Designing a minibinder for a nuclear transport factor 2 family protein

The starting design is a helical minibinder of 91 residues that rests mainly its second and fourth helices against the target, a nuclear transport factor 2 family protein from Vulcaniibacterium thermophilum.

Target sequence: MEADAWSLEQALWTGGVETYERTLAPRALTVVPAERGLLDRAATMDAIRSAPRWSRVEMLERRDMRPRADIIVLAYRAEATREDGDAYRAWCSSVYVRERDGWRLALHQQTPLPKP

Starting design: MSKFEKEVEKFVNKNLPKLREQFKKGGKSLNKAWAKFIKALLKLAVKYNASEEEVYEVGKKYYKKITGSDGYLIAFPNLIHLYEEEREKNK

A model of the two together, with the target as the first chain:
């Protein structure tokens, strides 16, 4: 059974190296809000190998659209927490492309929000 | 080397074997090491009134020393907000 893009997106917030390996497209890009914040696939994988993962995420105000049958664009507000009480809010966008074995993440970008 | 960076280096060198082991183990062990490193980094940044750019650069340098990774930015997507939060604690 093939996972849809929203399920894949949720799994990436809490998942580690195995989740990213399965989900990233070959030329995936990650954009983070910092100087030199454009990461290619290898840099993203390297970062995830050493990253603390979120214990929970809510994806709110979700919108999606398919400009073509094999491309889906997601937009949403993420509200993520870790067990230590750390909390993070961001507007997010992702682009998934259809591959023979399912959807793969081609682009993910986060725009941090201040605390409420 | 700024006083801020010298103190970060001192903290990291003192804790390096344990931090490396915790990051290598992953999971909850990694989360503990990350929290310990970030808490120390931001407390020192407030103490020495470091700029946001310096917090990014010093943090990136010592994150790489601990983990071998250049991916500091993806691991700390909310760093500036965390720095502001730490400043508020010290008012």
């Amino acid at each position: 059974m093939e996972a849809d893009a929203w399920s894949l997106e949720q799994a990436l917030w809490t998942g580690g190296v195995e989740t990213y390996e399965r989900t990233l497209a070959p030329r995936a890009l990650t954009v983070v809000p910092a100087e030199r914040g454009l990461l290619d696939r290898a840099a993203t994988m390297d970062a995830i190998r050493s990253a603390p993962r979120w214990s929970r995420v809510e994806m709110l105000e979700r919108r999606d659209m398919r400009p073509r049958a094999d491309i889906i664009v997601l937009a949403y507000r993420a509200e993520a927490t870790r067990e230590d009480g750390d909390a993070y809010r961001a507007w997010c966008s992702s682009v998934y492309v259809r591959e023979r074995d399912g959807w793969r993440l081609a682009l993910h970008q986060q725009t941090p929000l201040p605390k409420p | 080397m700024s006083k801020f960076e010298k103190e970060v280096e001192k903290f990291v060198n003192k804790n390096l074997p344990k931090l490396r082991e915790q990051f290598k183990k992953g999971g909850k062990s990694l989360n503990k090491a990350w929290a310990k490193f970030i808490k120390a980094l931001l407390k020192l940044a407030v103490k020495y009134n470091a700029s946001e750019e310096e917090v990014y650069e010093v943090g990136k340098k010592y994150y790489k020393k601990i983990t071998g990774s250049d991916g500091y930015l993806i691991a700390f997507p909310n760093l500036i907000h965390l720095y502001e939060e730490e400043r508020e604690k010290n008012k």

On binder helix 2, L30, N31 and W34 gather around target P52, while Y63 and T67 on helix 3 meet target S50. Helix 4 runs from target V32 and A47, past Y88, to K115, which forms a salt bridge with binder E85. Every structure and effect on binding described here comes from computation, not from experiment. Each candidate makes substitutions in the baseline, the best binder design so far, and is compared with it.

1. Problem: What does F23G do in helix 1? Solution: By the model, the candidate is about as likely to bind, and the baseline stays. Glycine gives up the ring's contact with target S50, while binder W34 gains a hydrogen bond to that serine's backbone and binder P77 reaches target W54. The lost contact seems dispensable or offset.

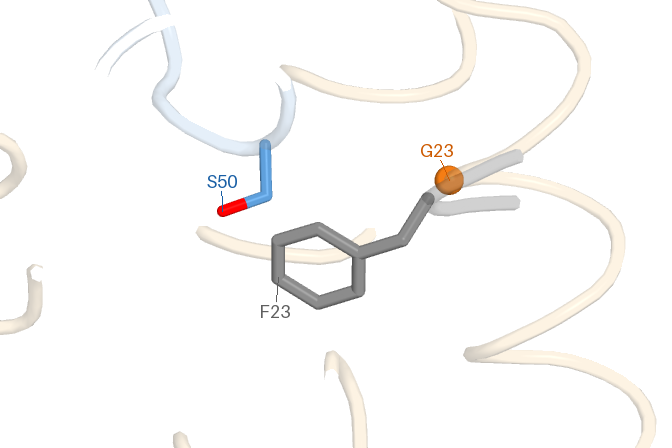
F23G beside target S50, with the old side chain gray, the new one orange and the target blue. The close-ups each come from a single predicted structure, whose polar contacts are dashed; only those that persist from model to model count as bonds in the text.

2. Problem: How does L73Y fare in helix 4? Solution: The modelled likelihood of binding hardly moves, so leucine remains. Leucine touches target A34; tyrosine also reaches target V32, R36 and L39 and hydrogen bonds to the R36 backbone. A wider footprint need not make a better design.

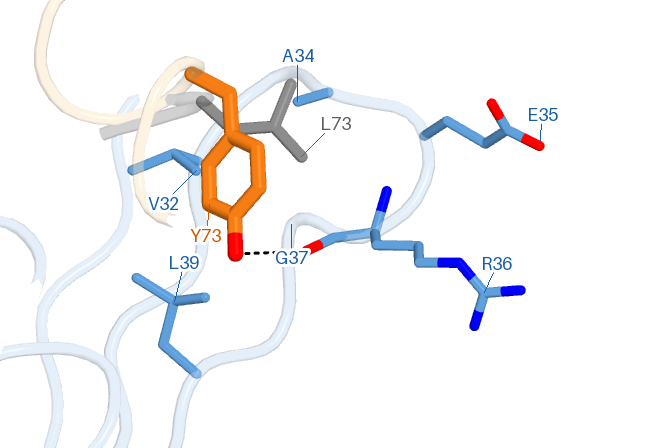
L73Y with target V32, A34, R36 and L39.

3. Problem: What follows from L30H+H81V, in helices 2 and 4? Solution: The model finds binding far less likely, and the pair is dropped. In the baseline, L30 lies against target S50, A51 and P52, and H81 against target P114. The candidate cannot be placed reliably, so its contacts are unknown. Polar histidine may suit leucine's snug site poorly, but either substitution could be responsible.

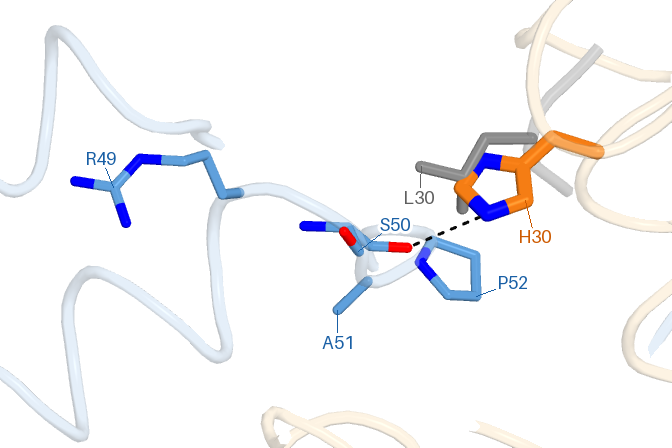
L30H with target S50, A51 and P52.

4. Problem: What happens when G71A adds a methyl group to helix 4? Solution: Binding is predicted to be about as likely as before, and glycine stays. Alanine settles against target A47, which glycine only grazes. However, binder I74 loses that same partner and binder L73 leaves target A34, so contact appears merely redistributed.

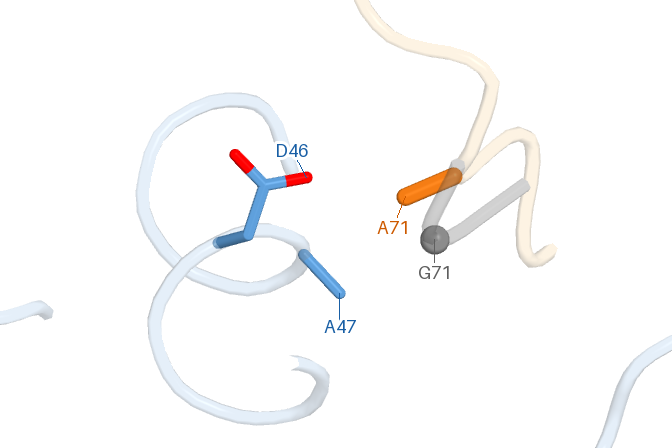
G71A beside target D46 and A47.

5. Problem: What is the effect of N31I+H81Y, in helices 2 and 4? Solution: The candidate is roughly as likely to bind, by the model, and is not kept. Isoleucine retains asparagine's contact with target P52 and adds R82 and D84. Tyrosine extends histidine's reach from target P114 to L113 and P112, hydrogen bonding to the P112 backbone. The added contacts do not explain the flat result.

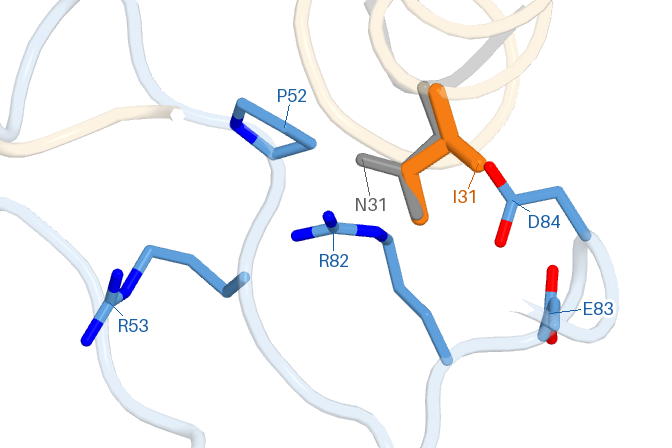
N31I with target P52, R82 and D84.

6. Problem: How does W34Y+H81Y fare in the same helices? Solution: This candidate is far more likely to bind, by the model, and becomes the baseline. Y34 keeps tryptophan's contact with target P52 and adds R82, while Y81 loses target P114 and finds no lasting partner. Binder G71 gains a backbone hydrogen bond to target S50, and binder I74 shifts from target V32 toward I48 and A51. A smaller ring at position 34 may let the binder seat better. Candidate 5 also points toward W34Y, although neither substitution is tested alone.

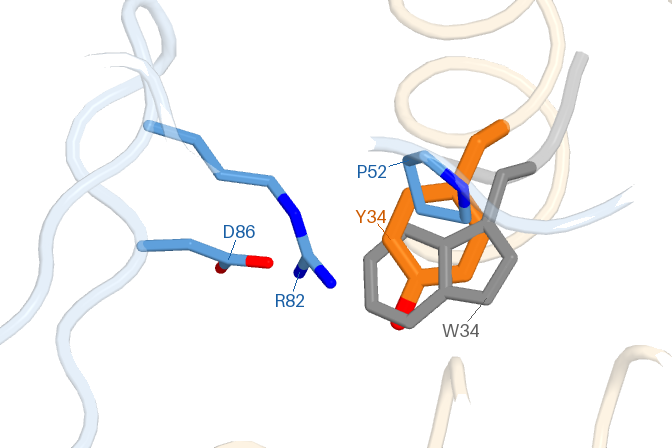
W34Y with target P52, R82 and D86.

7. Problem: What does A75G do in helix 4? Solution: Predicted binding becomes far less likely, so alanine stays. Its methyl group rests on target P52, a contact that glycine trades for a backbone hydrogen bond to target R82. Binder I74 also loses target I48. The methyl probably fills a small space, and glycine may loosen the helix too.

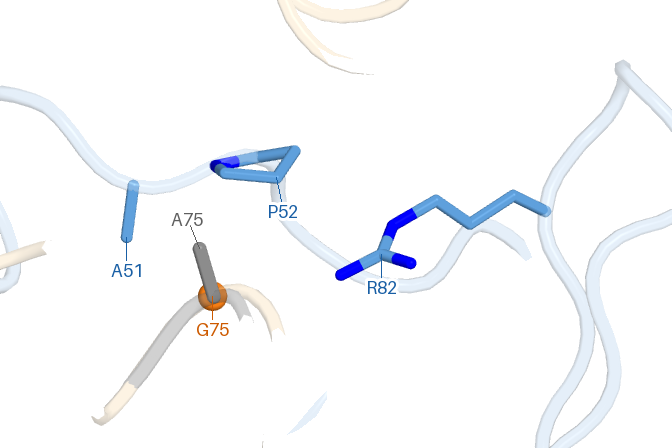
A75G with target A51, P52 and R82.

8. Problem: What comes of N78D, further along helix 4? Solution: The model rates binding about equally likely, and asparagine is retained. Aspartate still touches target Y88 but loses the hydrogen bond to the backbone of target A87, consistent with its lack of an amide donor. That bond appears not to be essential here.

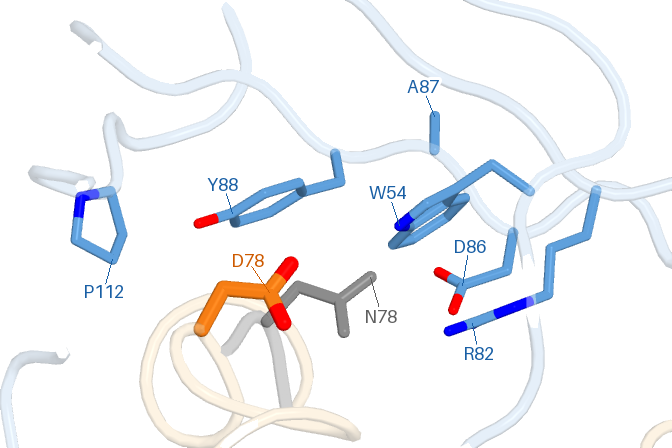
N78D with target D86, A87 and Y88.

9. Problem: How does the design respond to A35Y+I74F, in helices 2 and 4? Solution: It is far less likely to bind, by the model, and the baseline stands. Y35 touches target D84 as alanine does. F74 keeps target A47, I48 and A51 and adds Y20 and V32, but binder L82 loses target D86 and binder G71 its bond to target S50. Extra bulk at either position may disturb the seating.

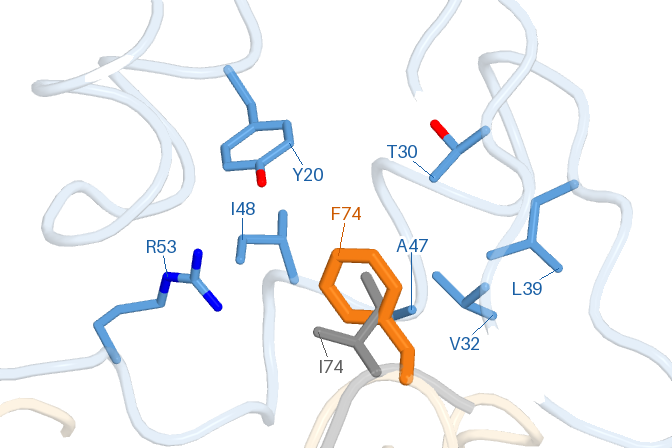
I74F with target Y20, V32, A47 and I48.

10. Problem: What does Y34L+Y63L do in helices 2 and 3? Solution: The computed likelihood of binding falls steeply, and both tyrosines stay. In the baseline, Y34 lies against target P52 and R82, and Y63 hydrogen bonds to the backbone of target S50. Leucine offers neither ring nor hydroxyl, which may matter, but no trustworthy arrangement emerges to show what is lost.

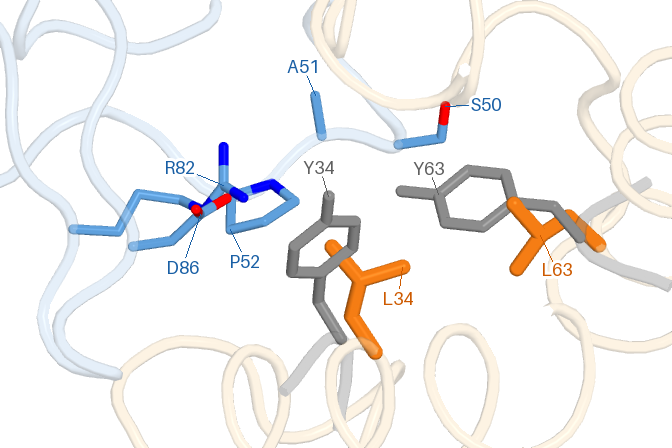
Y34L+Y63L with target S50, P52 and R82.

11. Problem: What about E84R+E88L, late in helix 4? Solution: Binding is about as likely in the model, and the pair is not adopted. Neither position holds a lasting target contact before or after, which may explain the tolerance of altered charge. Elsewhere, binder Y81 gains target P112 and binder G71 loses its bond to target S50.

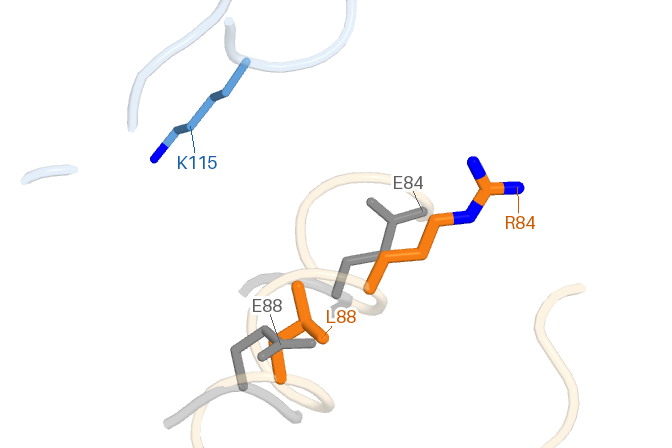
E84R+E88L with target K115.

12. Problem: What results from P77A in helix 4? Solution: The model makes this candidate more likely to bind, and it becomes the baseline. Alanine touches target P33 and Y88 just as proline does, and the backbone of binder D70 gains a hydrogen bond to target D46. Proline lacks the amide hydrogen that helices use for bonding, so replacing it plausibly relieves strain.

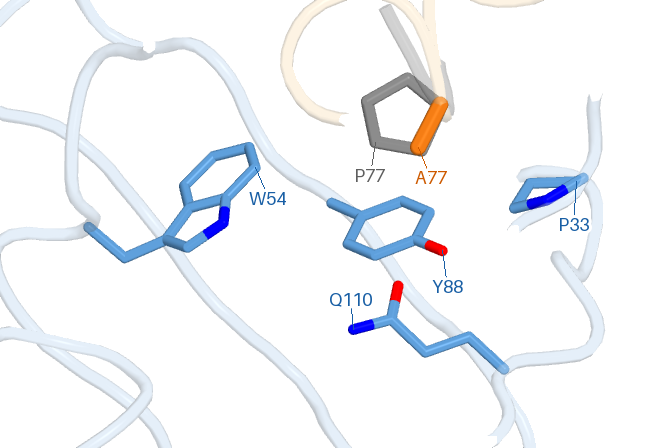
P77A with target P33 and Y88.

13. Problem: How does A77L+L82N fare in that helix? Solution: Binding is more likely, by the model, and both substitutions are carried forward. L77 keeps target P33 and Y88 and extends to V32 and P112. Where L82 simply touches target D86, N82 hydrogen bonds to both D86 and K115. Binder D70 also gains a salt bridge with target R36. Leucine seems suited to the nonpolar patch and asparagine to the charged one, but their contributions cannot be separated.

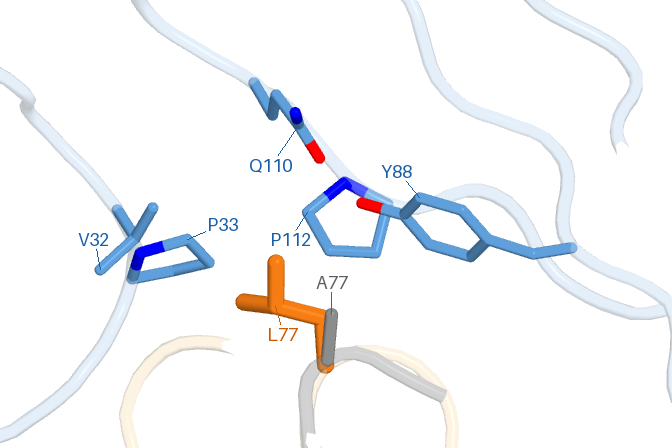
A77L with target V32, P33, Y88 and P112.

14. Problem: What happens with N31E+Y34M in helix 2? Solution: The candidate is predicted to be far less likely to bind and is set aside. Baseline N31 and Y34 both touch target P52, and N31 hydrogen bonds to the backbone of target R53. The new complex is too uncertain to read. Glutamate might be repelled by target E83 and D84, or methionine might replace the ring poorly.

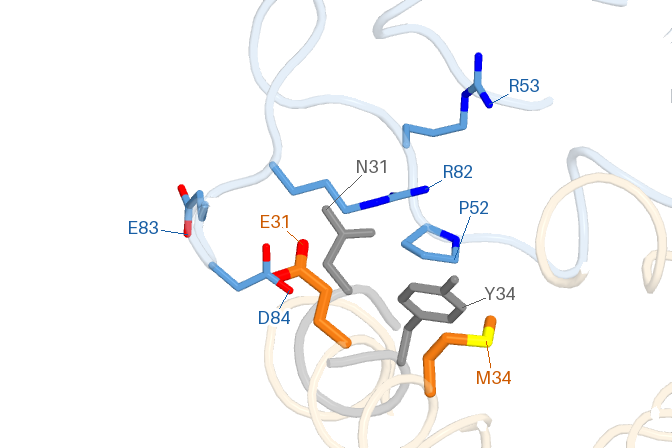
N31E+Y34M with target P52, R53, E83 and D84.

15. Problem: What does A35N do in helix 2? Solution: It leaves the modelled chance of binding essentially unchanged, and alanine remains. Both side chains touch target D84, and the amide adds no hydrogen bond, suggesting that it is accommodated without being useful.

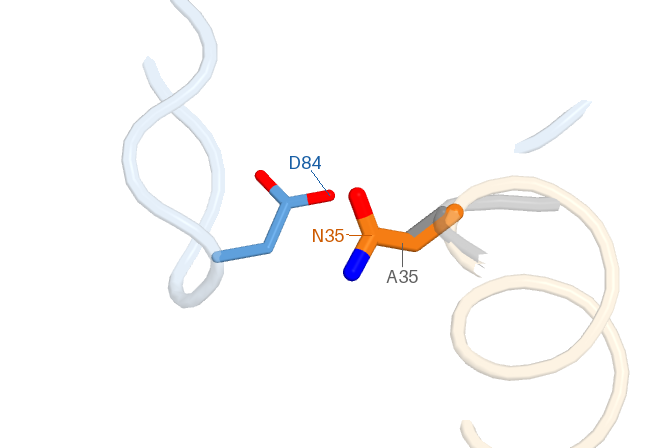
A35N beside target D84.

16. Problem: What is the effect of A75F in helix 4? Solution: By the model, binding is far less likely, so the baseline holds. Phenylalanine loses alanine's contact with target P52 and finds no stable replacement. Binder D70 and G71 lose their backbone hydrogen bonds to the target, and binder I74 leaves target A51. Together with A75G, this suggests a space sized for a methyl group.

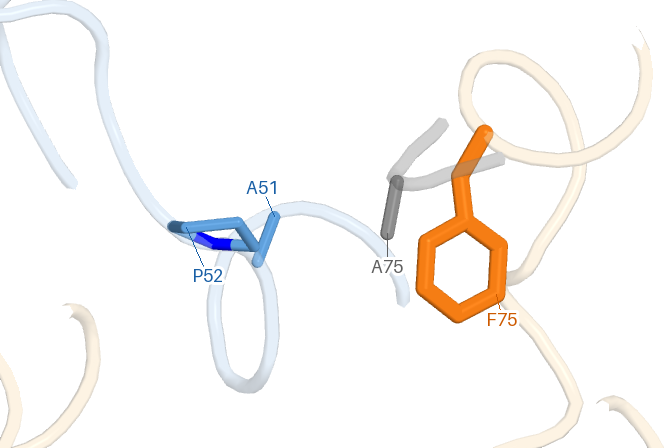
A75F beside target A51 and P52.

17. Problem: How does Y34F+G71E fare, in helices 2 and 4? Solution: The pair makes binding far less likely in the model and is discarded. F34 still touches target P52. E71 exchanges glycine's backbone bond to target S50 for contact with A43, D46 and A47, bringing its negative charge close to that of D46. Binder S69 and D70 lose their polar links to the target. Repulsion and crowding are plausible causes, though the missing tyrosine hydroxyl may contribute.

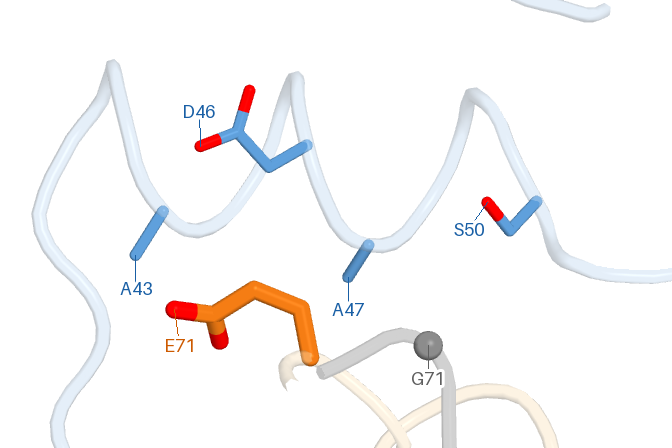
G71E with target A43, D46, A47 and S50.

18. Problem: What follows from D70N, in the loop before helix 4? Solution: The predicted likelihood of binding stays about level, and aspartate is kept. Asparagine loses the salt bridge with target R36 but preserves the backbone hydrogen bond to target D46. The bridge apparently adds little, as is common for charge pairs exposed to water.

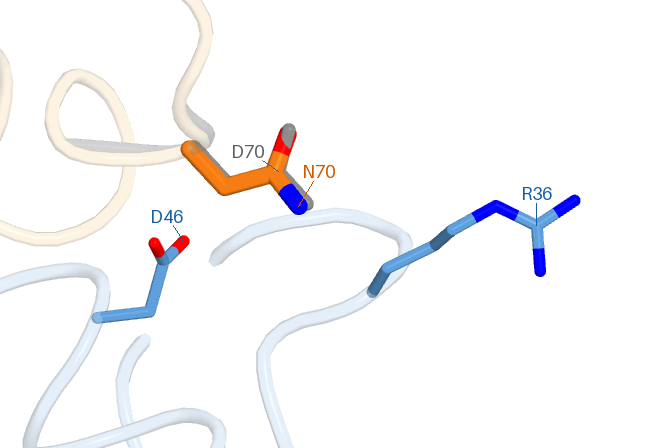
D70N with target R36 and D46.

19. Problem: What does N82S+E85Q do in helix 4? Solution: The model judges the candidate far less likely to bind, and it is not kept. The shorter S82 still hydrogen bonds to target D86 but no longer to K115, while neutral Q85 touches K115 without a salt bridge. Binder Y81 also loses that lysine, and binder L73 and L77 lose target L39 and P112, respectively. Releasing the lysine may loosen the whole helix, though neither substitution is isolated.

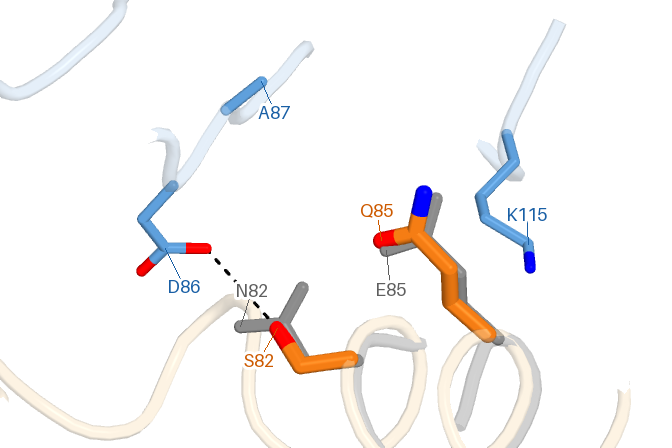
N82S+E85Q with target D86, A87 and K115.

The best design is candidate 13, which differs from the start by W34Y+P77L+H81Y+L82N. By the model, it is far more likely to bind than the starting design, and its interface is predicted with confidence.

Final design: MSKFEKEVEKFVNKNLPKLREQFKKGGKSLNKAYAKFIKALLKLAVKYNASEEEVYEVGKKYYKKITGSDGYLIAFLNLIYNYEEEREKNK

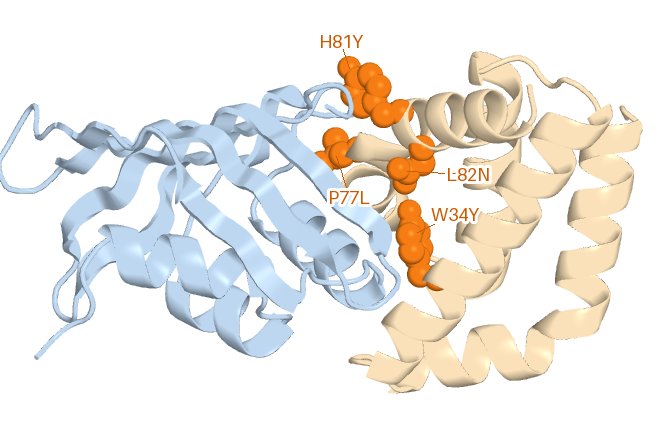
The final complex, with the target pale blue, the binder pale orange and side chains that differ from the start as orange spheres.

The predictions favor a close fit around target S50, A51 and P52. The binder supplies it with nonpolar L30 and I74, an amide at 31, tyrosines at 34 and 63, and alanine at 75, where size is most directly tested. Along helix 4, they favor leucine at 77 against target V32, P33, Y88 and P112, then a polar group in which binder N82 links target D86 and K115 and binder E85 pairs with that lysine. Binder Y81 lies along target P112 to K115, though its own benefit is unproven, and many of these preferences rest on paired substitutions.

The predictions argue against proline at binder position 77 and against glycine or a large ring at 75. Less directly, they disfavor acidic side chains at 31 and 71, added bulk at 35 and 74 together, loss of the ring at 34, and weakening the polar partners of target K115.